# Mutating a minibinder against a DUF1667 domain-containing protein

A cysteine on a β-strand sat in the middle of the binding site on this target, a DUF1667 domain-containing protein from Bacillota. Around it lay a cysteine-bearing loop and a helical patch of hydrophobic side chains. All structures and outcomes here were computed rather than measured, so real binding may differ.

Target sequence: MRNLVCIECPIGCSLTAEKSGEQWEVKGNRCTKGVDFAINEITDPRRSICSTVRTTFKTVPRLSVRTQGEVPLNTIFEVMEQINSVKLDHPVHIGEVIIENVSNTGINVIATSDLYYLLEEDQR

Starting binder, 94 residues: GESLYDKGVKYAEKNMGGKFSDREKKILKKMFEEASSPKELYKAIENFLAIAKAITKDPEAADKADKAIILLNQKPSKLTFNELQLLFLKILNQ

Predicted structure:
Amino acid sequence: MRNLVCIECPIGCSLTAEKSGEQWEVKGNRCTKGVDFAINEITDPRRSICSTVRTTFKTVPRLSVRTQGEVPLNTIFEVMEQINSVKLDHPVHIGEVIIENVSNTGINVIATSDLYYLLEEDQR
Amino acid sequence: GESLYDKGVKYAEKNMGGKFSDREKKILKKMFEEASSPKELYKAIENFLAIAKAITKDPEAADKADKAIILLNQKPSKLTFNELQLLFLKILNQ
Repeated sequence: MRNLVCIECPIGCSLTAEKSGEQWEVKGNRCTKGVDFAINEITDPRRSICSTVRTTFKTVPRLSVRTQGEVPLNTIFEVMEQINSVKLDHPVHIGEVIIENVSNTGINVIATSDLYYLLEEDQR
Repeated sequence: GESLYDKGVKYAEKNMGGKFSDREKKILKKMFEEASSPKELYKAIENFLAIAKAITKDPEAADKADKAIILLNQKPSKLTFNELQLLFLKILNQ
């Protein structure tokens, strides 16, 4: 039996999921989103990640990034390690791919701030 | 009383050797104020931690932020909205 909290809406249903044969039975949901959420969370949990990469620029030592989609939960340590291993030595624009296919997840890591803009703002 | 956002910014500016910009404060304040589901609150907290990581000059503080981001992503289906607020406060007191 698995206990979960549905995160899809403000209600925050307390869910229970119990394995019945090869299937999961979900209770506590107020809508079908809770059932789908519980089954996906048990069988294939995924996360989107927001973090930062390092840069060589002393005035902007880190730049915000995010995964362009969701990665498997079991890859989070590897994904975070790869993000922390990046040190940008050149400016990038918002949306630019910083890491292609991070940790073999099929998901890119992209810039969520414009490093050209941040370096210009700092010179003022 | 003091909002979760206010506690977070106060803690980070006191303990991490940098200050959030006015733009960062505006964005984060809006995210925390509009968060009504656990999903939205998770995202607000994760963005807070990522920005706090960006402003610190202390490598130890950056490492703590990384560990908190990892911990947060392992918990989302385990916590109610209120429990998530408490987790954030515990992270801040580390």

The binder's third helix lay against that cysteine, target Cys50, while its fourth helix covered target Ile76, Phe77 and Met80. Each mutant was made from, and compared with, the best design up to that point, called the template.

## Asp66Asn

Changing Asp66 to asparagine in the binder's fourth helix was predicted to diminish binding. The aspartate had hydrogen-bonded to target Asn84, and the mutant could not be placed reliably on the target. Since asparagine is about the same size, the charge or the hydrogen-bond accepting ability of the carboxylate may have mattered.

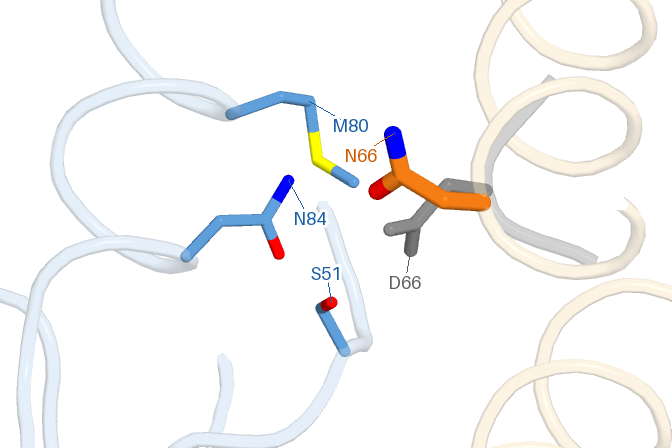
Asp66Asn, with the old side chain in gray, the new one in orange, and target Ser51, Met80 and Asn84 in blue. The close-ups each come from a single predicted structure, whose polar contacts are dashed; the text counts only contacts that most of the models share.

## Asp66Tyr

With tyrosine at binder position 66, the modelled interaction got weaker. No dependable binding arrangement emerged. A bulky aromatic ring probably could not reproduce the short aspartate's hydrogen bond to target Asn84.

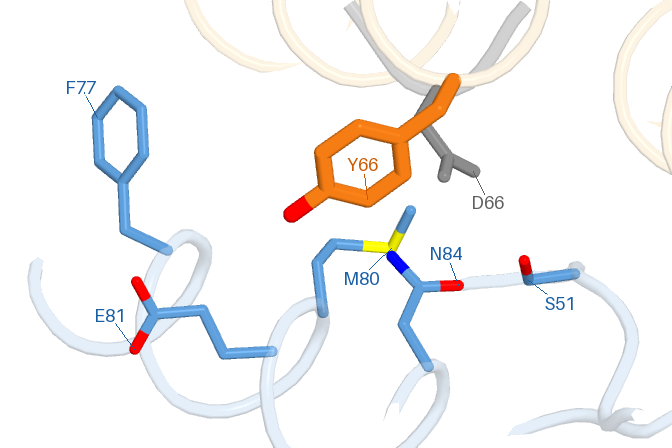
Asp66Tyr laid onto the template's pose, with target Ser51, Phe77, Met80, Glu81 and Asn84.

## Lys78Ala

Lys78Ala, in the loop after the binder's fourth helix, was predicted to destabilize the complex. The lysine had only grazed target Val5, and the mutant's placement was uncertain, so the contacts did not explain the loss.

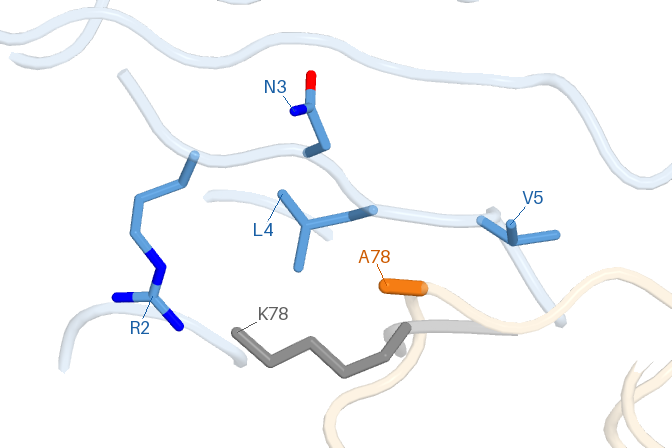
Lys78Ala beside target Arg2, Asn3, Leu4 and Val5.

## Asp66Leu and Thr80Trp

Together, the binder mutations Asp66Leu and Thr80Trp made the modelled interaction much weaker. Leucine cannot form the side-chain hydrogen bond to target Asn84, while tryptophan added bulk at a loop position that had just brushed target Val5. The mutant had no well-defined position on the target, and either mutation could have been responsible.

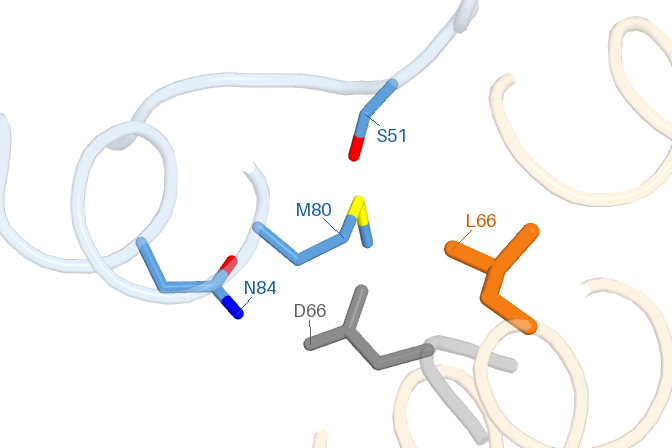
Asp66Leu laid onto the template's pose, with target Ser51, Met80 and Asn84.

## Glu46Met

Glu46Met, in the binder's third helix, was predicted to boost binding greatly, and this mutant became the template. Glutamate had rested against target Ile49 and Cys50 and hydrogen-bonded to the Cys50 backbone. Methionine kept only the packing against Cys50. A flexible, nonpolar side chain plausibly suited this stretch of strand better than a carboxylate, which is costly to withdraw from water.

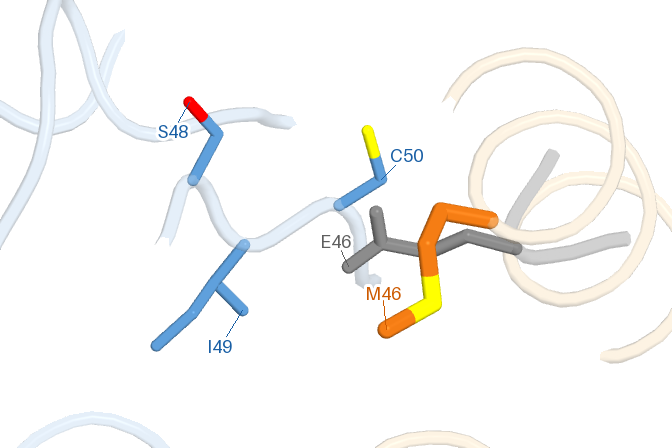
Glu46Met with target Ser48, Ile49 and Cys50.

## Lys39Ile and Ala54Asp

Pairing Lys39Ile with Ala54Asp in the binder's third helix was predicted to destabilize the complex severely. Lys39 had packed against target Ile7, shared a backbone hydrogen bond with it and formed a salt bridge with target Glu8. Ala54 had lightly touched target Thr52 and Arg62. No trustworthy arrangement was found for the mutant, and the effects of removing one charge and adding another could not be separated.

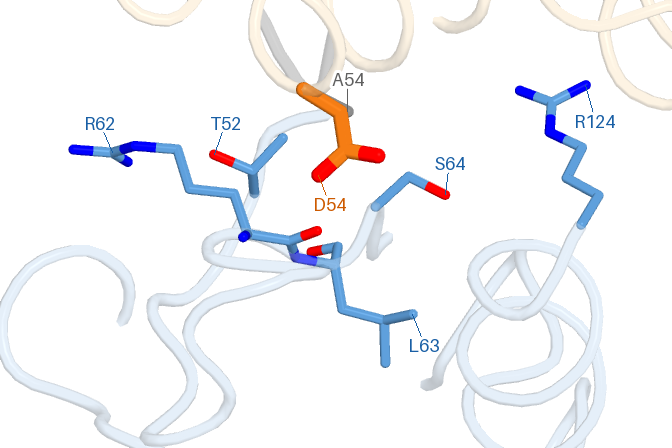
Ala54Asp with target Thr52, Arg62, Leu63, Ser64 and Arg124.

## Lys19Asp and Met46Val

When the binder took Lys19Asp and Met46Val, the modelled interaction got far weaker. Lys19, in a loop, had made no lasting target contact, whereas Met46 had leaned on target Cys50. The mutant's placement was unreliable. Short, branched valine may have fallen short of the strand or suited the helix poorly, though the charge reversal could also have contributed.

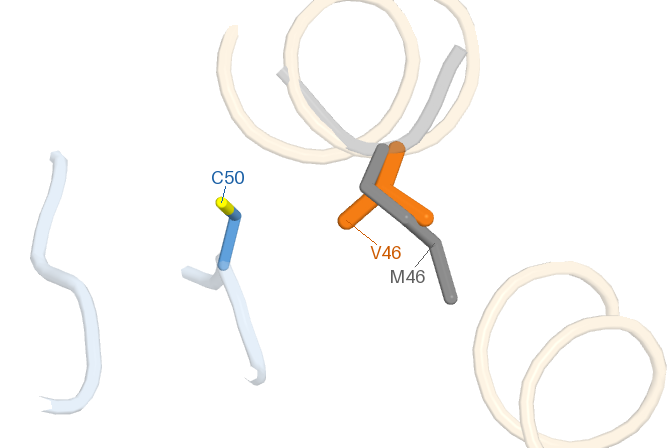
Met46Val laid onto the template's pose, with target Cys50.

## Asp22Glu and Asn47Glu

Asp22Glu in the binder's second helix and Asn47Glu in its third were together predicted to stabilize the complex, and both were carried forward. Position 22 had no persistent target contact before or after. Position 47 stayed at the fringe of target Cys50 and now also skimmed target Thr112.

Elsewhere, the backbones of binder Lys53 and Thr56 gained hydrogen bonds to target Arg62, and Lys53 stopped pressing its positive charge against that arginine. This may explain the gain, but neither mutation could be credited alone.

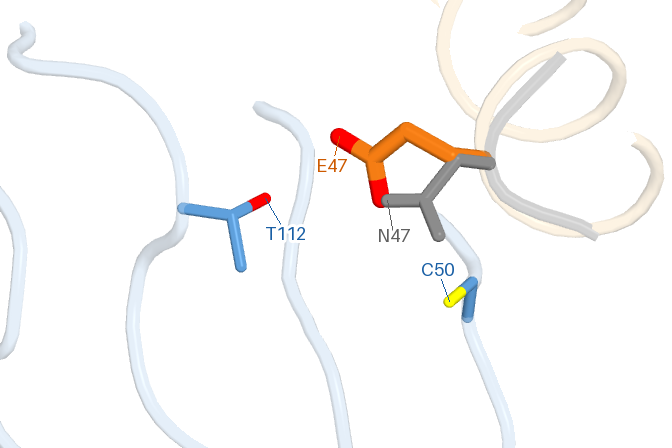
Asn47Glu with target Cys50 and Thr112.

## Arg23Asn

Replacing Arg23 with asparagine in the binder's second helix was predicted to diminish binding. Both side chains lay against target Tyr117. Binder Glu47 gained a hydrogen bond to target Thr112, and binder Ile55 met target Arg124, so the contacts offered no clear cause. Arginine's flat, cationic end may simply have been the better partner for an aromatic ring.

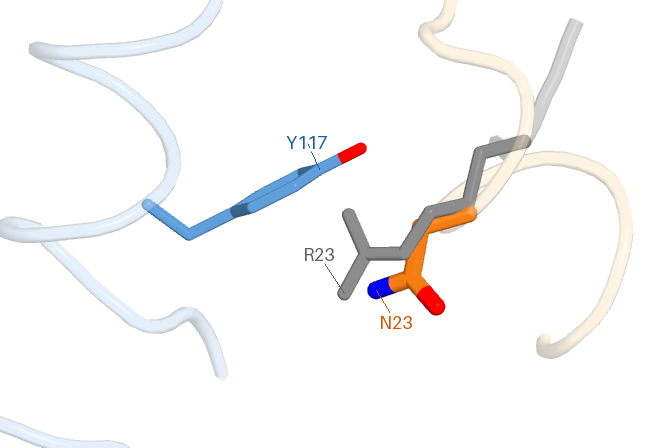
Arg23Asn next to target Tyr117.

## Ser77Tyr

Ser77Tyr, in a binder loop, weakened the modelled interaction. Serine had nestled against target Leu4, Phe37 and Glu41 and hydrogen-bonded to Glu41. Tyrosine kept the backbone hydrogen bond with target Val5 and reached target Ile7 and Arg47, but lost Leu4 and the bond to Glu41.

Nearby, binder Gln74 met target Phe77, and a backbone hydrogen bond from binder Lys75 to target Arg47 appeared as binder Pro76 lost its packing there. The new contacts apparently did not repay the loss of serine's close fit.

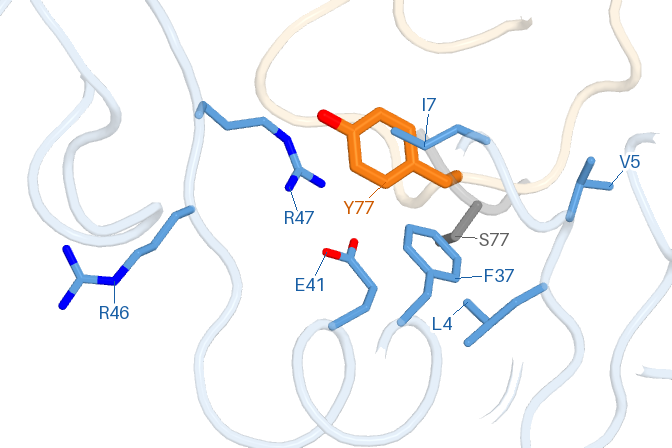
Ser77Tyr among target Leu4, Val5, Ile7, Phe37, Glu41, Arg46 and Arg47.

## Ala62Trp

Tryptophan in place of Ala62, in the binder's fourth helix, was predicted to diminish binding sharply. Alanine had scarcely reached target Arg62, while the indole packed against it. Binder Lys53 lost its hydrogen bonds to target Thr52 and Arg62 and again crowded the arginine's like charge. Binder Arg23 also left target Tyr117, although binder Ser36 gained contact with target Pro10. The large ring probably upset the polar network around Lys53.

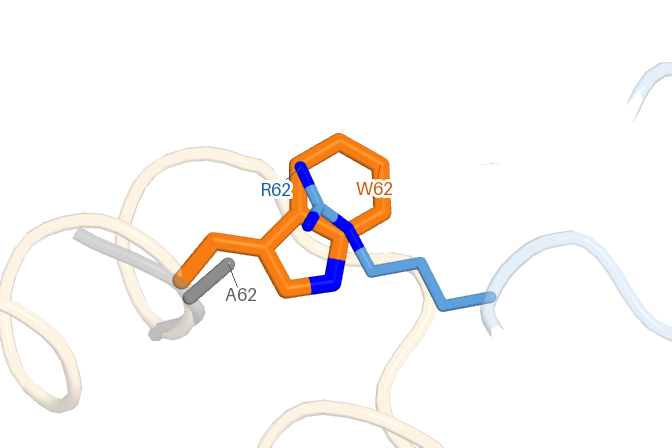
Binder mutation Ala62Trp beside target Arg62.

## Asn73Gln

Asn73Gln, in the binder's fourth helix, left the modelled interaction essentially unchanged. Both residues contacted target Arg47 and Ile76 and bonded to Arg47 through their own backbone. Glutamine added a hydrogen bond to the backbone of target Ser48 with no evident benefit, and the template stayed as it was.

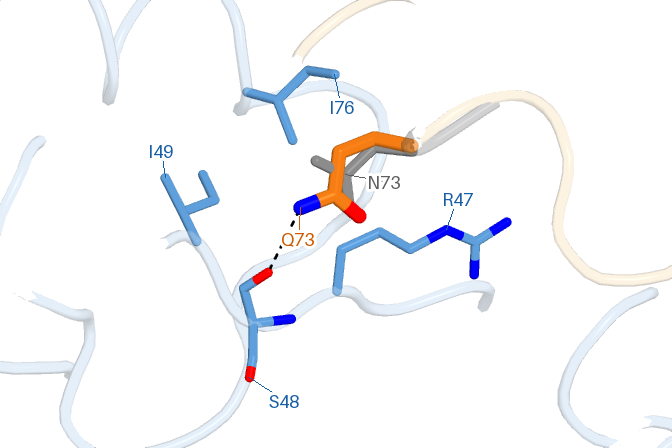
Asn73Gln with target Arg47, Ser48, Ile49 and Ile76.

## Asn73Ala

Alanine in place of binder Asn73 was predicted to stabilize the complex substantially, making this mutant the template. It gave up packing against target Arg47 and Ile76 but kept its backbone hydrogen bond to Arg47.

Its neighbours gained contacts. Binder Tyr42 hydrogen-bonded to the backbone of target Ser48, binder Met46 reached target Ile49, and the backbone of binder Pro76 bonded to target Arg47. The smaller side chain likely let the surfaces settle together, and alanine's preference for helices may have helped.

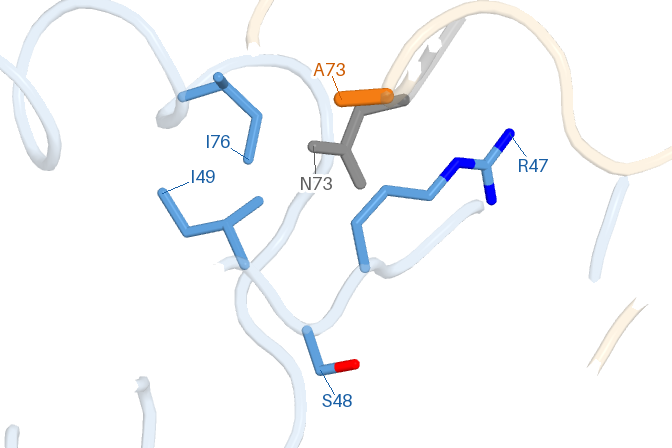
Asn73Ala with target Arg47, Ser48, Ile49 and Ile76.

## Ala73Asp

With Ala73Asp in the binder, the modelled interaction became much weaker. Alanine's backbone had bonded to target Arg47, but the mutant could not be positioned with any certainty. Despite the nearby arginine, a carboxylate was probably hard to accommodate where a methyl group had fitted.

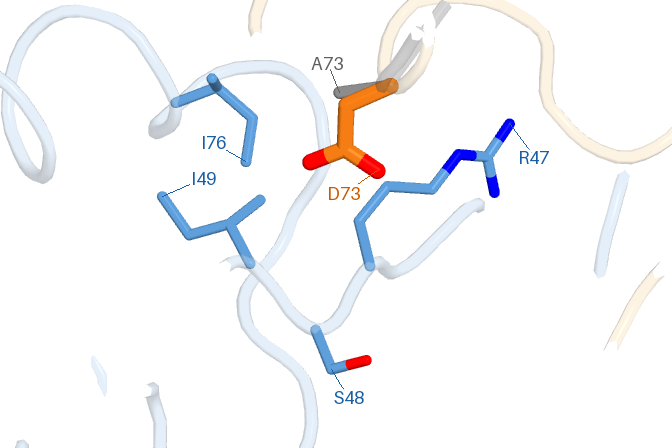
Ala73Asp laid onto the template's pose, with target Arg47, Ser48, Ile49 and Ile76.

## Ser77Thr

The binder loop mutation Ser77Thr had little effect on predicted binding and was not kept. Threonine preserved the hydrogen bonds to target Val5 and Glu41 and traded contact with target Leu4 for Ile7, while binder Pro76 lost its bond to target Arg47. Set beside the tyrosine result, this suggested that a small hydroxyl-bearing residue suited the spot.

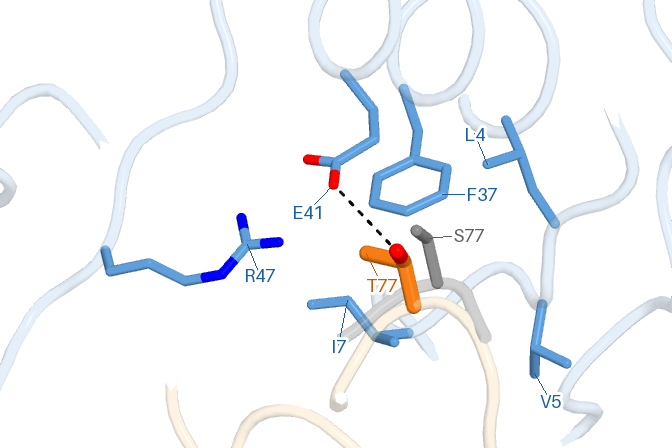
Ser77Thr among target Leu4, Val5, Ile7, Phe37, Glu41 and Arg47.

## Ile70Glu

Ile70Glu, in the binder's fourth helix, was predicted to leave the complex about as stable as before, so the template kept isoleucine. Isoleucine had covered target Phe77 and Met80, whereas glutamate touched only Met80. The position was perhaps exposed enough for glutamate's methylenes to pack while its charge stayed in water.

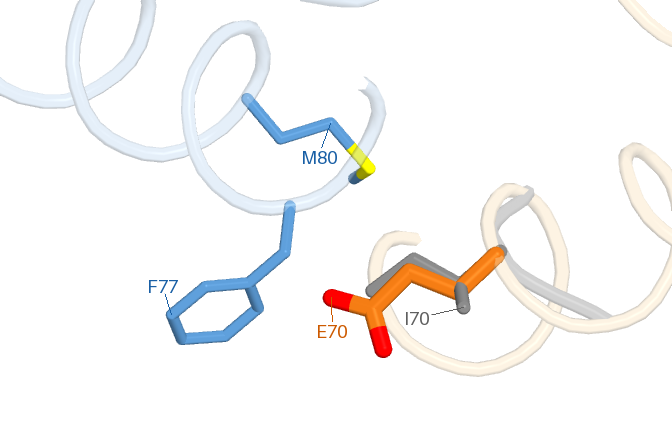
Ile70Glu with target Phe77 and Met80.

## Met46Lys

Swapping binder Met46 for lysine made no appreciable difference to the modelled interaction, and methionine stayed. Lysine held on to target Cys50, lost Ile49, and hydrogen-bonded to the side chain and backbone of target Ser48. Binder Tyr42 and Pro76 lost their bonds to target Ser48 and Arg47, respectively, while binder Lys57 met target Pro61. Lysine's long aliphatic stem probably stood in for methionine, suggesting that reach without negative charge was what counted.

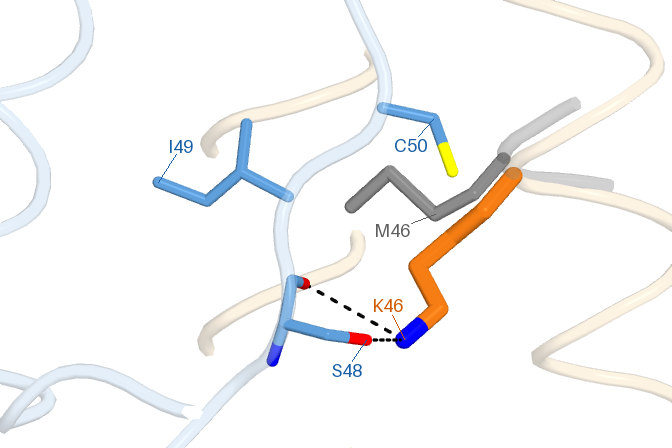
Met46Lys with target Ser48, Ile49 and Cys50.

## Lys39Ala

After Lys39Ala in the binder's third helix, predicted binding was about the same, and the mutation was not adopted. Alanine lost the salt bridge to target Glu8 but retained the packing and backbone hydrogen bond with target Ile7. The salt bridge therefore seemed dispensable, as is common for ion pairs exposed to water.

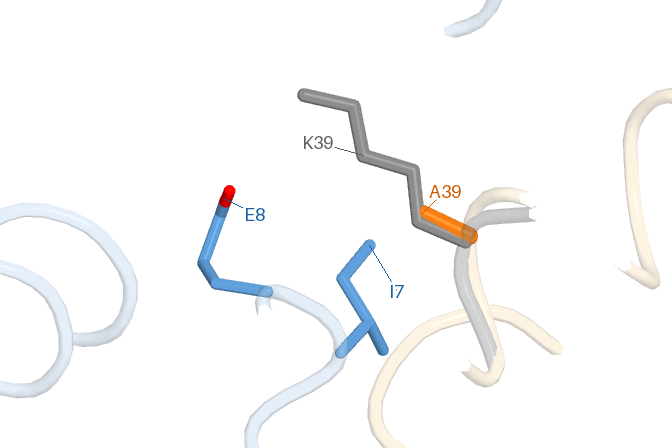
Lys39Ala beside target Ile7 and Glu8.

## Ile69Trp

Ile69Trp, in the binder's fourth helix, was predicted to destabilize the complex greatly. Isoleucine had rested on target Met80. Tryptophan also spread across target Ser48, Ile49 and Cys50 and hydrogen-bonded to the Cys50 backbone. However, binder Met46 lost its packing on that strand, and binder Tyr42 lost its bond to target Ser48. The indole seemingly displaced better contacts than it made.

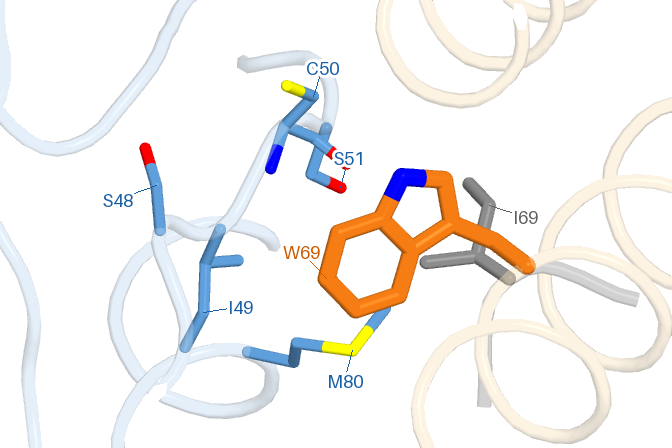
Ile69Trp with target Ser48, Ile49, Cys50, Ser51 and Met80.

## The final design: Asp22Glu, Glu46Met, Asn47Glu and Asn73Ala

The best design overall was the Asn73Ala mutant, which also carried Glu46Met, Asp22Glu and Asn47Glu. Its modelled interaction was far stronger than the starting binder's, and its interface was predicted with confidence.

Final binder sequence: GESLYDKGVKYAEKNMGGKFSEREKKILKKMFEEASSPKELYKAIMEFLAIAKAITKDPEAADKADKAIILLAQKPSKLTFNELQLLFLKILNQ

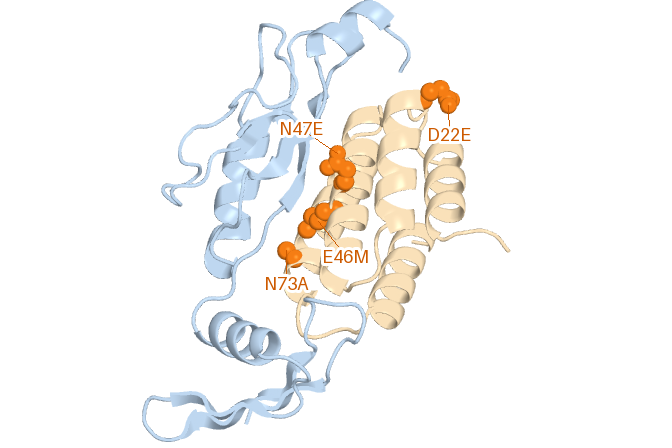
The whole final complex, with the target in pale blue, the binder in pale orange and the side chains that differ from the start as orange spheres.

## What this target wants from a binder

At the centre, the predictions favored a long side chain without negative charge at binder position 46, methionine or lysine, against target Cys50. They also favored alanine at binder position 73, close to target Arg47, over asparagine, glutamine or aspartate.

On the flanks, they favored aspartate at binder position 66 facing target Asn84, and serine or threonine at 77 facing target Glu41. Binder Lys53 was never mutated, but better outcomes went with its backbone bonding to target Arg62 while the two positive charges stayed apart. Glutamates at binder positions 22 and 47 helped as a pair, while position 39 tolerated alanine and position 70 tolerated glutamate.

The predictions argued against tryptophan at binder positions 62 and 69, tyrosine at 77, and the shortening mutations Arg23Asn and Lys78Ala. Those aromatic residues made new contacts while disturbing their neighbours, so the modelled interface favored side chains that left the surrounding packing and hydrogen bonds in place.